Client: The target is regulatory protein RecX from Bacteroidota.

Target sequence: MDQEEYRKLLGRMQALCSRSEKCRTDIRKKLEGQEVSPRVAEKILGDLEKESFIDEHRYARAYVNDKGRLQGWGPVKISNMLRTKGISDDIIQLALSQADQNLFSGKLKKSLLLKNKAIKEQDPRKRHARLVRFGLGKGYGYSQIMECLESIKNQLMK

Starting minibinder: MPLSKREEVLRAKDAIERIMRVIPSPQLQQYYEMFQLMLLLDDDDDDEDDGDEAILIFFNEFLGLVQEEAEADDDDDDDDDDRLRRRR

In silico complex, binder last:
């Protein structure tokens, strides 16, 4: 790739990063889809990082807030998805710790109360298991779900 | 080639069953009973839950608990030896 082609490619990637947060994996996949060699892709990634067009701490914080607030995902699902994007566990745990502590607990309570009203099952044990399965599917841990269900059990009886 | 999500769920079911035959504990038994109950839930409820995701998250937490119990047993043995030596 000649110098002019490289500069234009870098500029296009910088523009993408300016529109929304990107991680290294996002940019690498984009470049692979454009048949850019791995060597050139890593050089682009290095240049983007040097100028702070990508920053994986910033990416992880934005991801946690977006998925937690807009999609209702719990911290386990968010962590798993960030790992698939190549984000280190240290960065993931820091981003989760920096989130509003009430984000997840408030969302979980609201979601479980709404789910309870929608469950058609009559067997109390099976109703309980459906609530647990629902919370797990949203990306919450079992102990978080059980703690939440205990805290709202009077509201669940309605 | 990575396993499909469905294949991971089947392997998780088999692994939990094998672990419970060899290393039952009261806490693991509680997890196992909830796991069994979730497997009995039918799909005719008008529910768009990701049941496979739920099973995989539950299984990973179960494995973590198994690991913690194994490490606690090793640490207790080592700590007892160290405590005895340090009490002098």

Consultant: None of these binders has been made or tested, so every structure and binding effect is a prediction.

Client: The first design is Ala54Met/Glu61Ile, in binder helix 3. Ala54 rests against target Arg133 and Leu136, while Glu61 touches target Tyr142 and hydrogen-bonds to the backbone of Tyr142 and Ser143. What happens?

Consultant: The prediction is about level, so the starting sequence remains the working design. Met54 adds target Gly137 to its contacts, but Ile61 loses the hydrogen bonds and only grazes the surface. A gain and a loss may be cancelling.

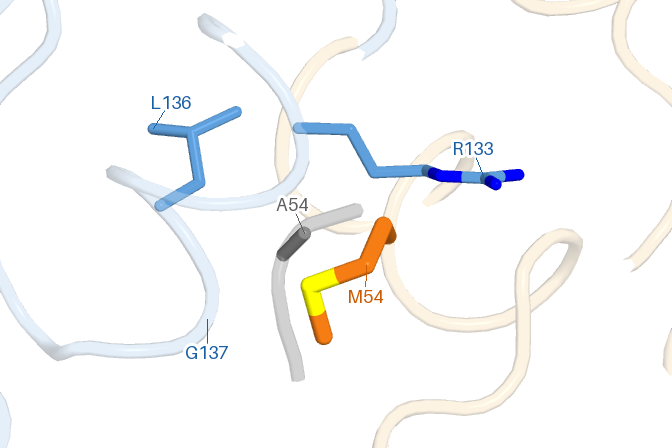
Ala54Met, with the old side chain gray, the new one orange, and target Arg133, Leu136 and Gly137 blue. Here and below, any dashes link polar atoms that lie close in one sampled model; the description keeps to bonds found in a majority of the models.

Client: What about Met38Arg in helix 2? The methionine lies against target Arg133 and Leu136.

Consultant: It is computed to be strongly unfavorable. Arg38 finds no lasting partner, and the binder sits differently on the target. A positive charge is probably unwelcome beside target Arg133.

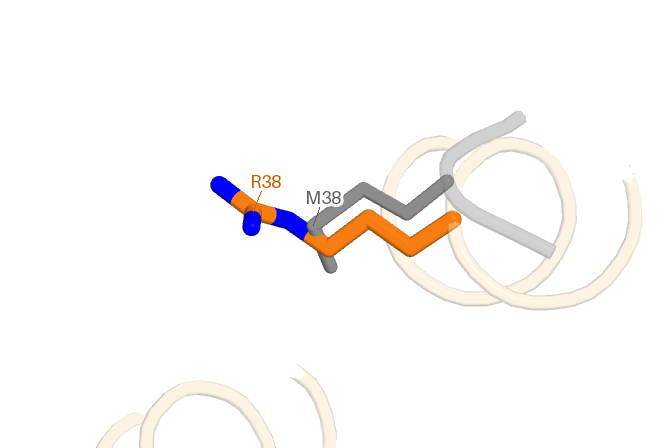
Met38Arg, with the old binder overlaid on the new pose.

Client: And Met38Leu, replacing that same methionine?

Consultant: This comes out ahead in the prediction and becomes the working design. Leu38 keeps target Arg133 but not Leu136, and binder Asp47 loses its salt bridges, so the contacts don't explain the gain. A compact, less flexible hydrophobic side chain may simply fit better.

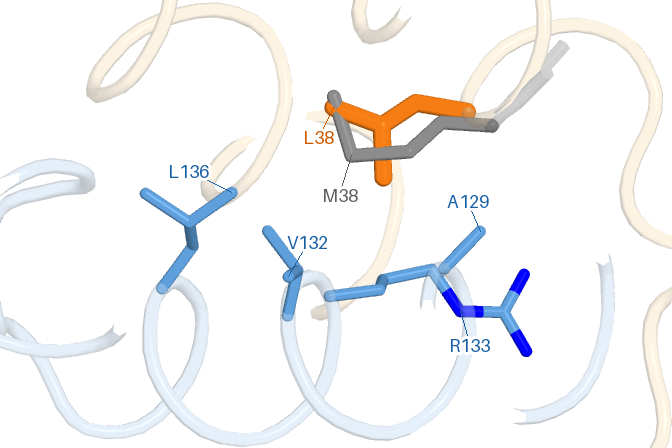
Met38Leu with target Ala129, Val132, Arg133 and Leu136.

Client: Binder Tyr31, also in helix 2, leans on target Tyr142. How does Tyr31Phe fare?

Consultant: It is expected to hurt. Phe31 still meets Tyr142, so the contacts offer no clear cause. Only the hydroxyl is removed, which suggests that a polar group is useful here.

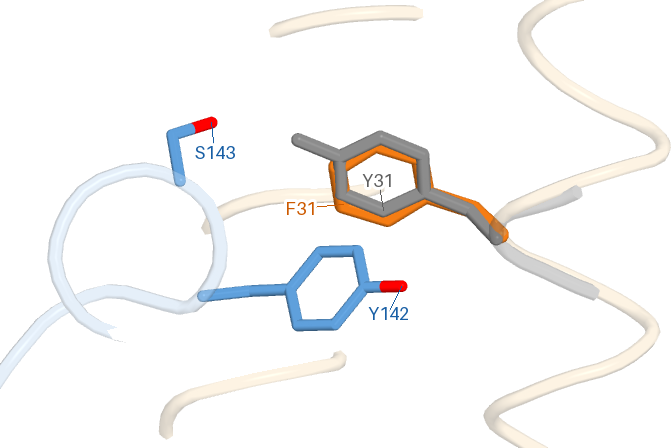
Tyr31Phe beside target Tyr142 and Ser143.

Client: Next is Glu53Ser/Glu61Ser, in helix 3. Glu53 forms a salt bridge with target Lys77, and Glu61 hydrogen-bonds to target Tyr142 and Ser143.

Consultant: The pair comes out behind in the prediction. Neither serine holds on to the target, and the binder shifts, taking its Tyr31 off target Tyr142 and its Met34 off target Ala129 and Val132. Serine is probably too short to reach the old partners, though neither mutation can be blamed alone.

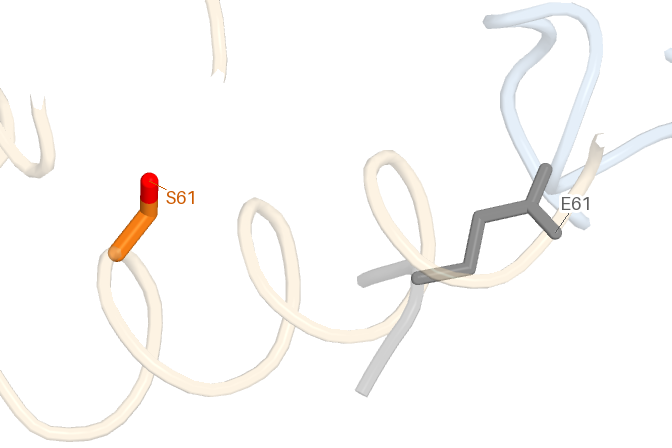
Glu61Ser, with the old binder superimposed on the new pose.

Client: What of Glu53Lys/Phe58Trp? Glu53 has that salt bridge, and Phe58, on the same helix, contacts target Leu136 and Tyr142.

Consultant: Together they are computed to be unfavorable. Lys53 has no stable partner, while Trp58 meets target Val76, Leu136 and Gly139 in a shifted pose, leaving Tyr142. Repulsion from target Lys77, the larger ring, or both could be responsible.

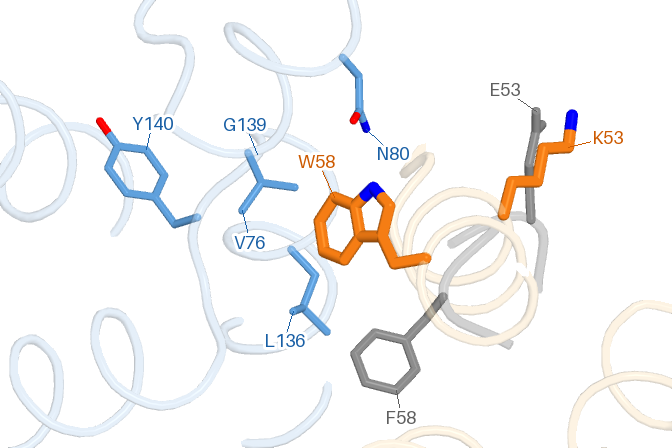
Glu53Lys/Phe58Trp in overlay, with target Val76, Asn80, Leu136, Gly139 and Tyr140.

Client: Binder Leu38 sits against target Arg133. What does Leu38Trp do?

Consultant: It falls far behind in the prediction. Trp38 still touches Arg133, but the binder moves, and its Tyr31 and Met34 lose contacts. The site seems to suit a medium-sized hydrophobic residue, with too little room for an indole ring.

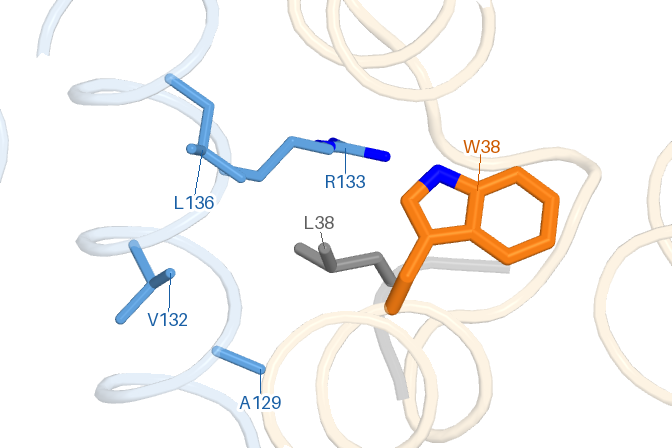
Leu38Trp among target Ala129, Val132, Arg133 and Leu136.

Client: Consider Met34Ala/Ile57Phe. Met34, in helix 2, spans target Ala129, Val132 and Tyr142, and Ile57, in helix 3, touches target Val76 and Leu136.

Consultant: This design is expected to hurt considerably. Ala34 retains only Tyr142, and Phe57 merely brushes target Asn80 and Leu136. Lost hydrophobic packing or a poorly fitting ring could explain it, but the two mutations aren't separated.

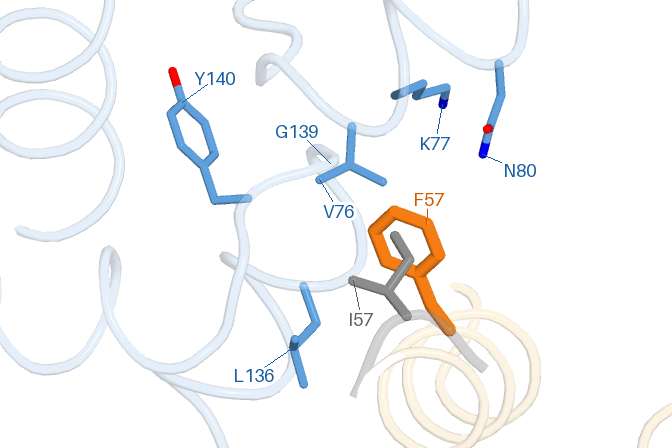
Ile57Phe with nearby target residues, including Val76, Asn80 and Leu136.

Client: How about Tyr31Arg/Leu41Pro? Tyr31 contacts target Tyr142, and Leu41, in the loop after helix 2, lies against target Ala129, Arg130 and Arg133.

Consultant: The computed effect is roughly neutral, so the working design still carries only Met38Leu. Arg31 keeps the Tyr142 contact, and Pro41 trades leucine's packing for a backbone hydrogen bond to Arg130. Binder Leu38 also gains target Val132 and Leu136, which may offset the losses.

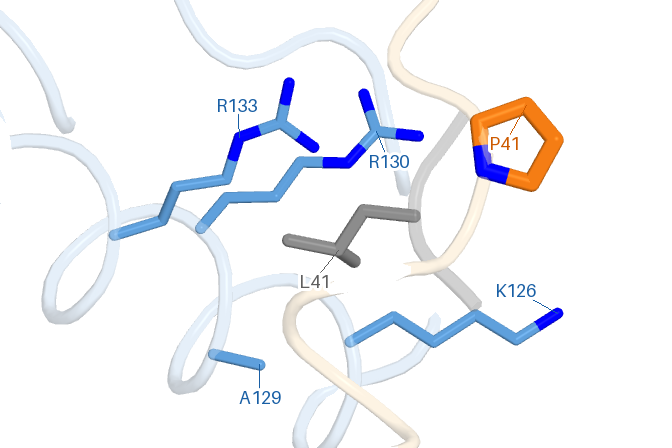
Leu41Pro with target Lys126, Ala129, Arg130 and Arg133.

Client: In the same loop, Asp42 makes a backbone hydrogen bond to target Arg130. What is predicted for Asp42Glu?

Consultant: It is computed to be highly unfavorable. The hydrogen bond disappears and the binder shifts, with its Ile57 leaving target Leu136. Since the charge is unchanged, the shorter aspartate may be supporting the loop's shape.

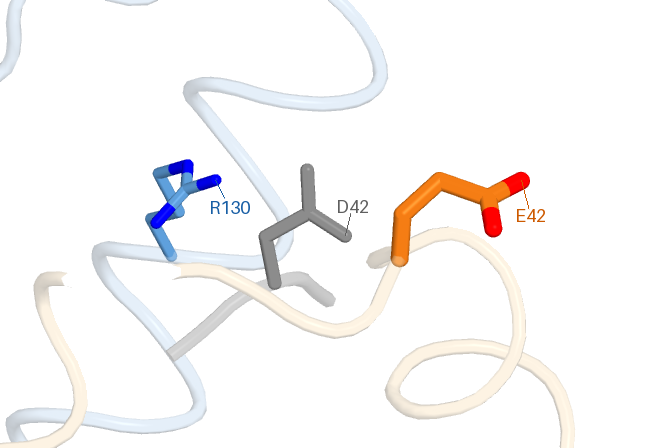
Asp42Glu near target Arg130.

Client: Then there is Phe58Leu/Glu61Gln. Phe58 touches target Leu136 and Tyr142, and Glu61 hydrogen-bonds to target Tyr142 and Ser143.

Consultant: The pair is expected to help, and both join Met38Leu in the working design. Leu58 keeps Tyr142, while Gln61 retains the hydrogen bond to its backbone and lies against target Gly141. A smaller hydrophobic group and a neutral amide may suit this patch, since an amide can hydrogen-bond without burying a charge. The credit belongs to the pair.

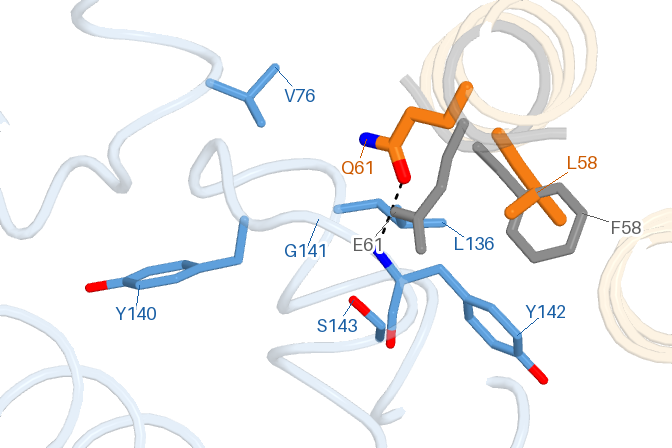
Phe58Leu/Glu61Gln with target residues including Leu136, Gly141, Tyr142 and Ser143.

Client: What about Met34Gly/Gly64Asp? Met34 still spans target Ala129, Val132 and Tyr142, whereas Gly64, in helix 3, has no regular partner.

Consultant: The prediction hardly changes, and the pair isn't kept. Gly34 only skims Tyr142, and Asp64 stays unengaged. Elsewhere, binder Tyr31 gains a hydrogen bond to target Ser143, and binder Leu37 and Leu38 reach target Ala129 and Val132, respectively. These neighbors may be covering for the missing methionine.

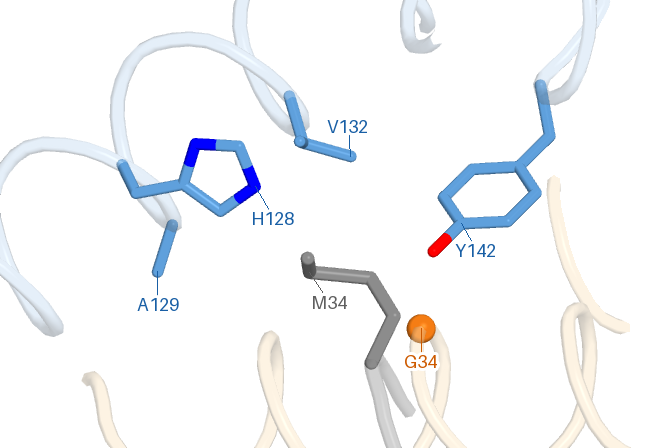
Met34Gly with target His128, Ala129, Val132 and Tyr142.

Client: Binder Gln36, in helix 2, makes no lasting contact with the target. How does Gln36Glu do?

Consultant: It comes out far behind in the prediction. Glu36 makes none either, yet the pose shifts, and binder Met34 and Leu38 leave target Ala129. No direct contact explains this; extra charge on an already acidic binder might act indirectly.

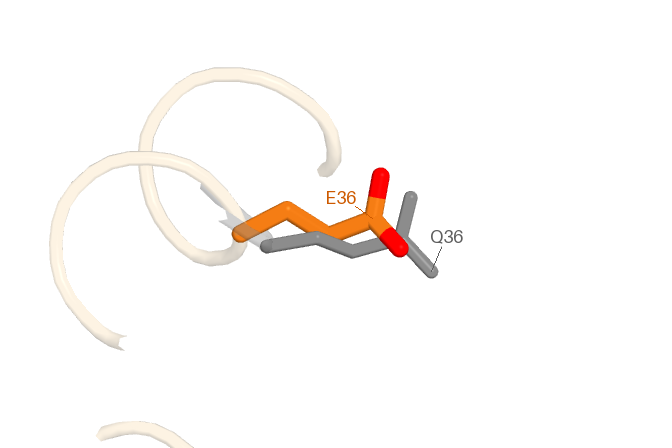
A close-up of Gln36Glu on the binder.

Client: And Ile57Met? In the working design, Ile57 touches target Leu136.

Consultant: That is computed to be about even, so isoleucine stays. Met57 keeps Leu136 and reaches target Val76 and Gly139. The site appears to accept a flexible hydrophobic chain, but wider contact brings no clear predicted benefit.

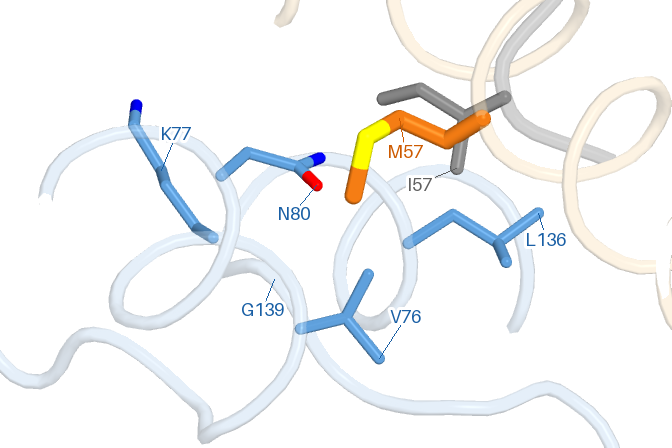
Ile57Met with target Val76, Lys77, Asn80, Leu136 and Gly139.

Client: Binder Lys5, in helix 1, has no stable partner on the target. What happens with Lys5Tyr?

Consultant: The mutation is expected to hurt badly. Tyr5 lies against target Arg133 and hydrogen-bonds to it, but binder Met34 and Leu38 lose target Ala129, and binder Asp42 loses its bond to target Arg130. The new contact seems to come at the expense of more useful ones.

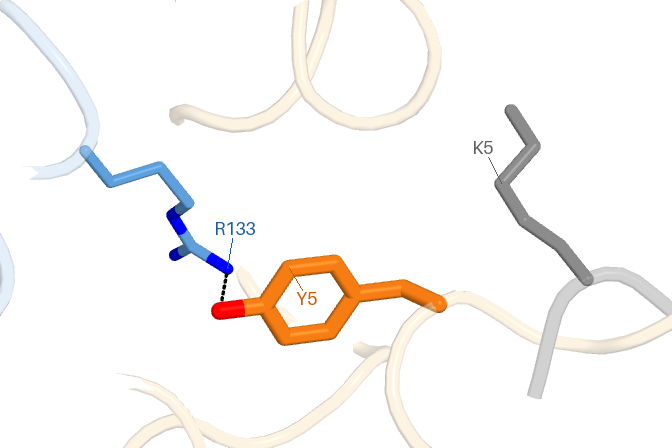
Lys5Tyr in overlay, beside target Arg133.

Client: Asp46, in the binder's loop, forms a salt bridge with target Lys120. What about Asp46Glu?

Consultant: The prediction puts it far behind. Glu46 loses the salt bridge, and the binder shifts, its Tyr31 and Met34 giving up contacts. As at position 42, side-chain length apparently matters even when the charge is preserved.

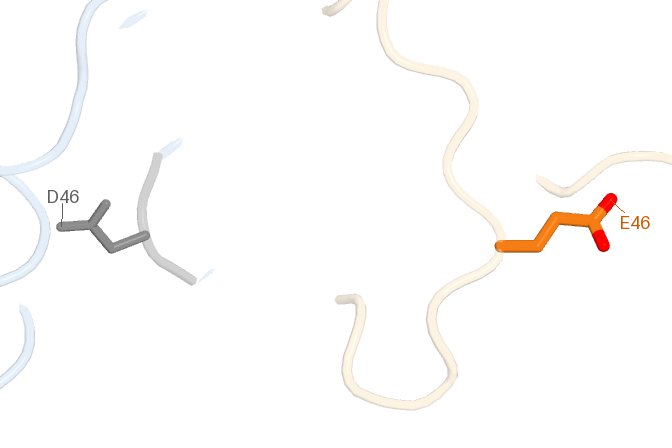
Asp46Glu, with the old binder laid over the new pose.

Client: How does Lys5Tyr/Gln67Glu compare? Neither Lys5 nor Gln67, in helix 3, consistently touches the target.

Consultant: It is computed to be very unfavorable. Tyr5 again meets target Arg133, Glu67 finds no partner, and the pose shifts. Lys5Tyr alone already carries a large predicted penalty, so it may account for this one, with no sign of rescue by Gln67Glu.

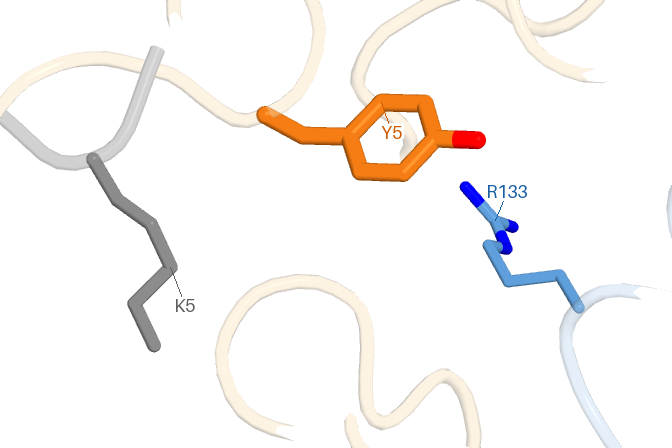
Lys5Tyr from the paired design, in overlay with target Arg133.

Client: And Asp45Glu? That aspartate sits in the binder's loop without a steady partner on the target.

Consultant: It is expected to hurt. Glu45 reaches target Arg130, but the binder moves, drawing its Tyr31 off target Tyr142 and its Met34 off target Ala129 and Val132. The longer side chain may favor a loop position that seats helix 2 less well.

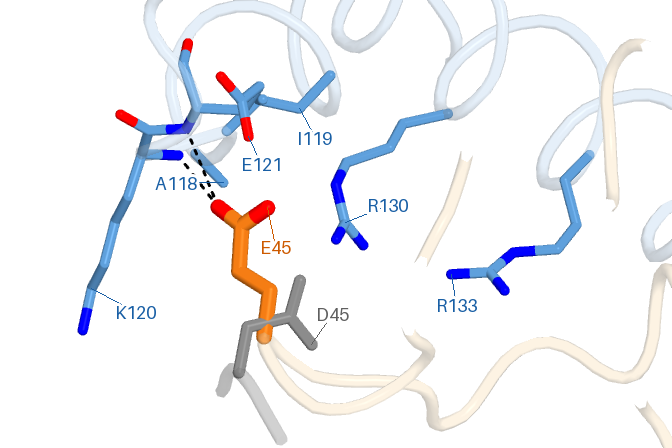
Asp45Glu with target residues including Lys120, Arg130 and Arg133.

Client: Which design is best overall?

Consultant: Met38Leu/Phe58Leu/Glu61Gln, which comes out far ahead of the start in the prediction and has a confidently modelled interface.

Final sequence: MPLSKREEVLRAKDAIERIMRVIPSPQLQQYYEMFQLLLLLDDDDDDEDDGDEAILILFNQFLGLVQEEAEADDDDDDDDDDRLRRRR

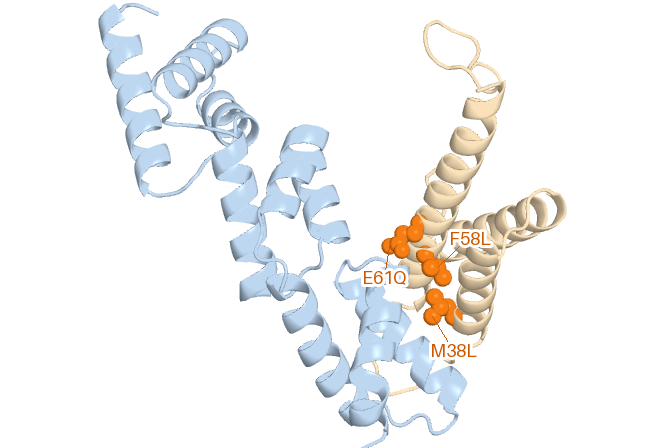
The final complex, with the target pale blue, the binder pale orange and the Met38Leu/Phe58Leu/Glu61Gln side chains as orange spheres.

Client: So what does this target want from a binder?

Consultant: The predictions favor moderately sized hydrophobic side chains along target Ala129, Val132, Arg133, Leu136 and Tyr142. Binder Met34, Leu38, Leu41, Ala54, Ile57 and Leu58 supply that surface, with leucine the best of the residues tried at 38. There is some latitude: methionine is tolerated at 57, and Met34Gly, Leu41Pro and Ala54Met each appear in a neutral pair. Around target Tyr142, the predictions prefer tyrosine to phenylalanine at binder position 31, and favor Leu58 together with Gln61, which hydrogen-bonds to the target's backbone.

They also favor an aspartate-rich loop facing the target's positive charges. Binder Asp46 pairs with target Lys120, binder Asp47 with target Lys115, Arg130 and Arg133, and binder Asp49 with target Lys115, while binder Asp42 makes a backbone hydrogen bond to target Arg130.

The binder changes predicted to hurt are glutamate at 36, 42, 45 or 46, arginine or tryptophan at 38, and tyrosine at 5. Replacing Glu53 or placing larger rings at 57 or 58 also looks risky, though that evidence comes only from pairs. Many of the unfavorable designs pull binder Tyr31 off target Tyr142 and binder Met34 off target Ala129, so the predictions favor keeping helix 2 seated over adding contacts elsewhere.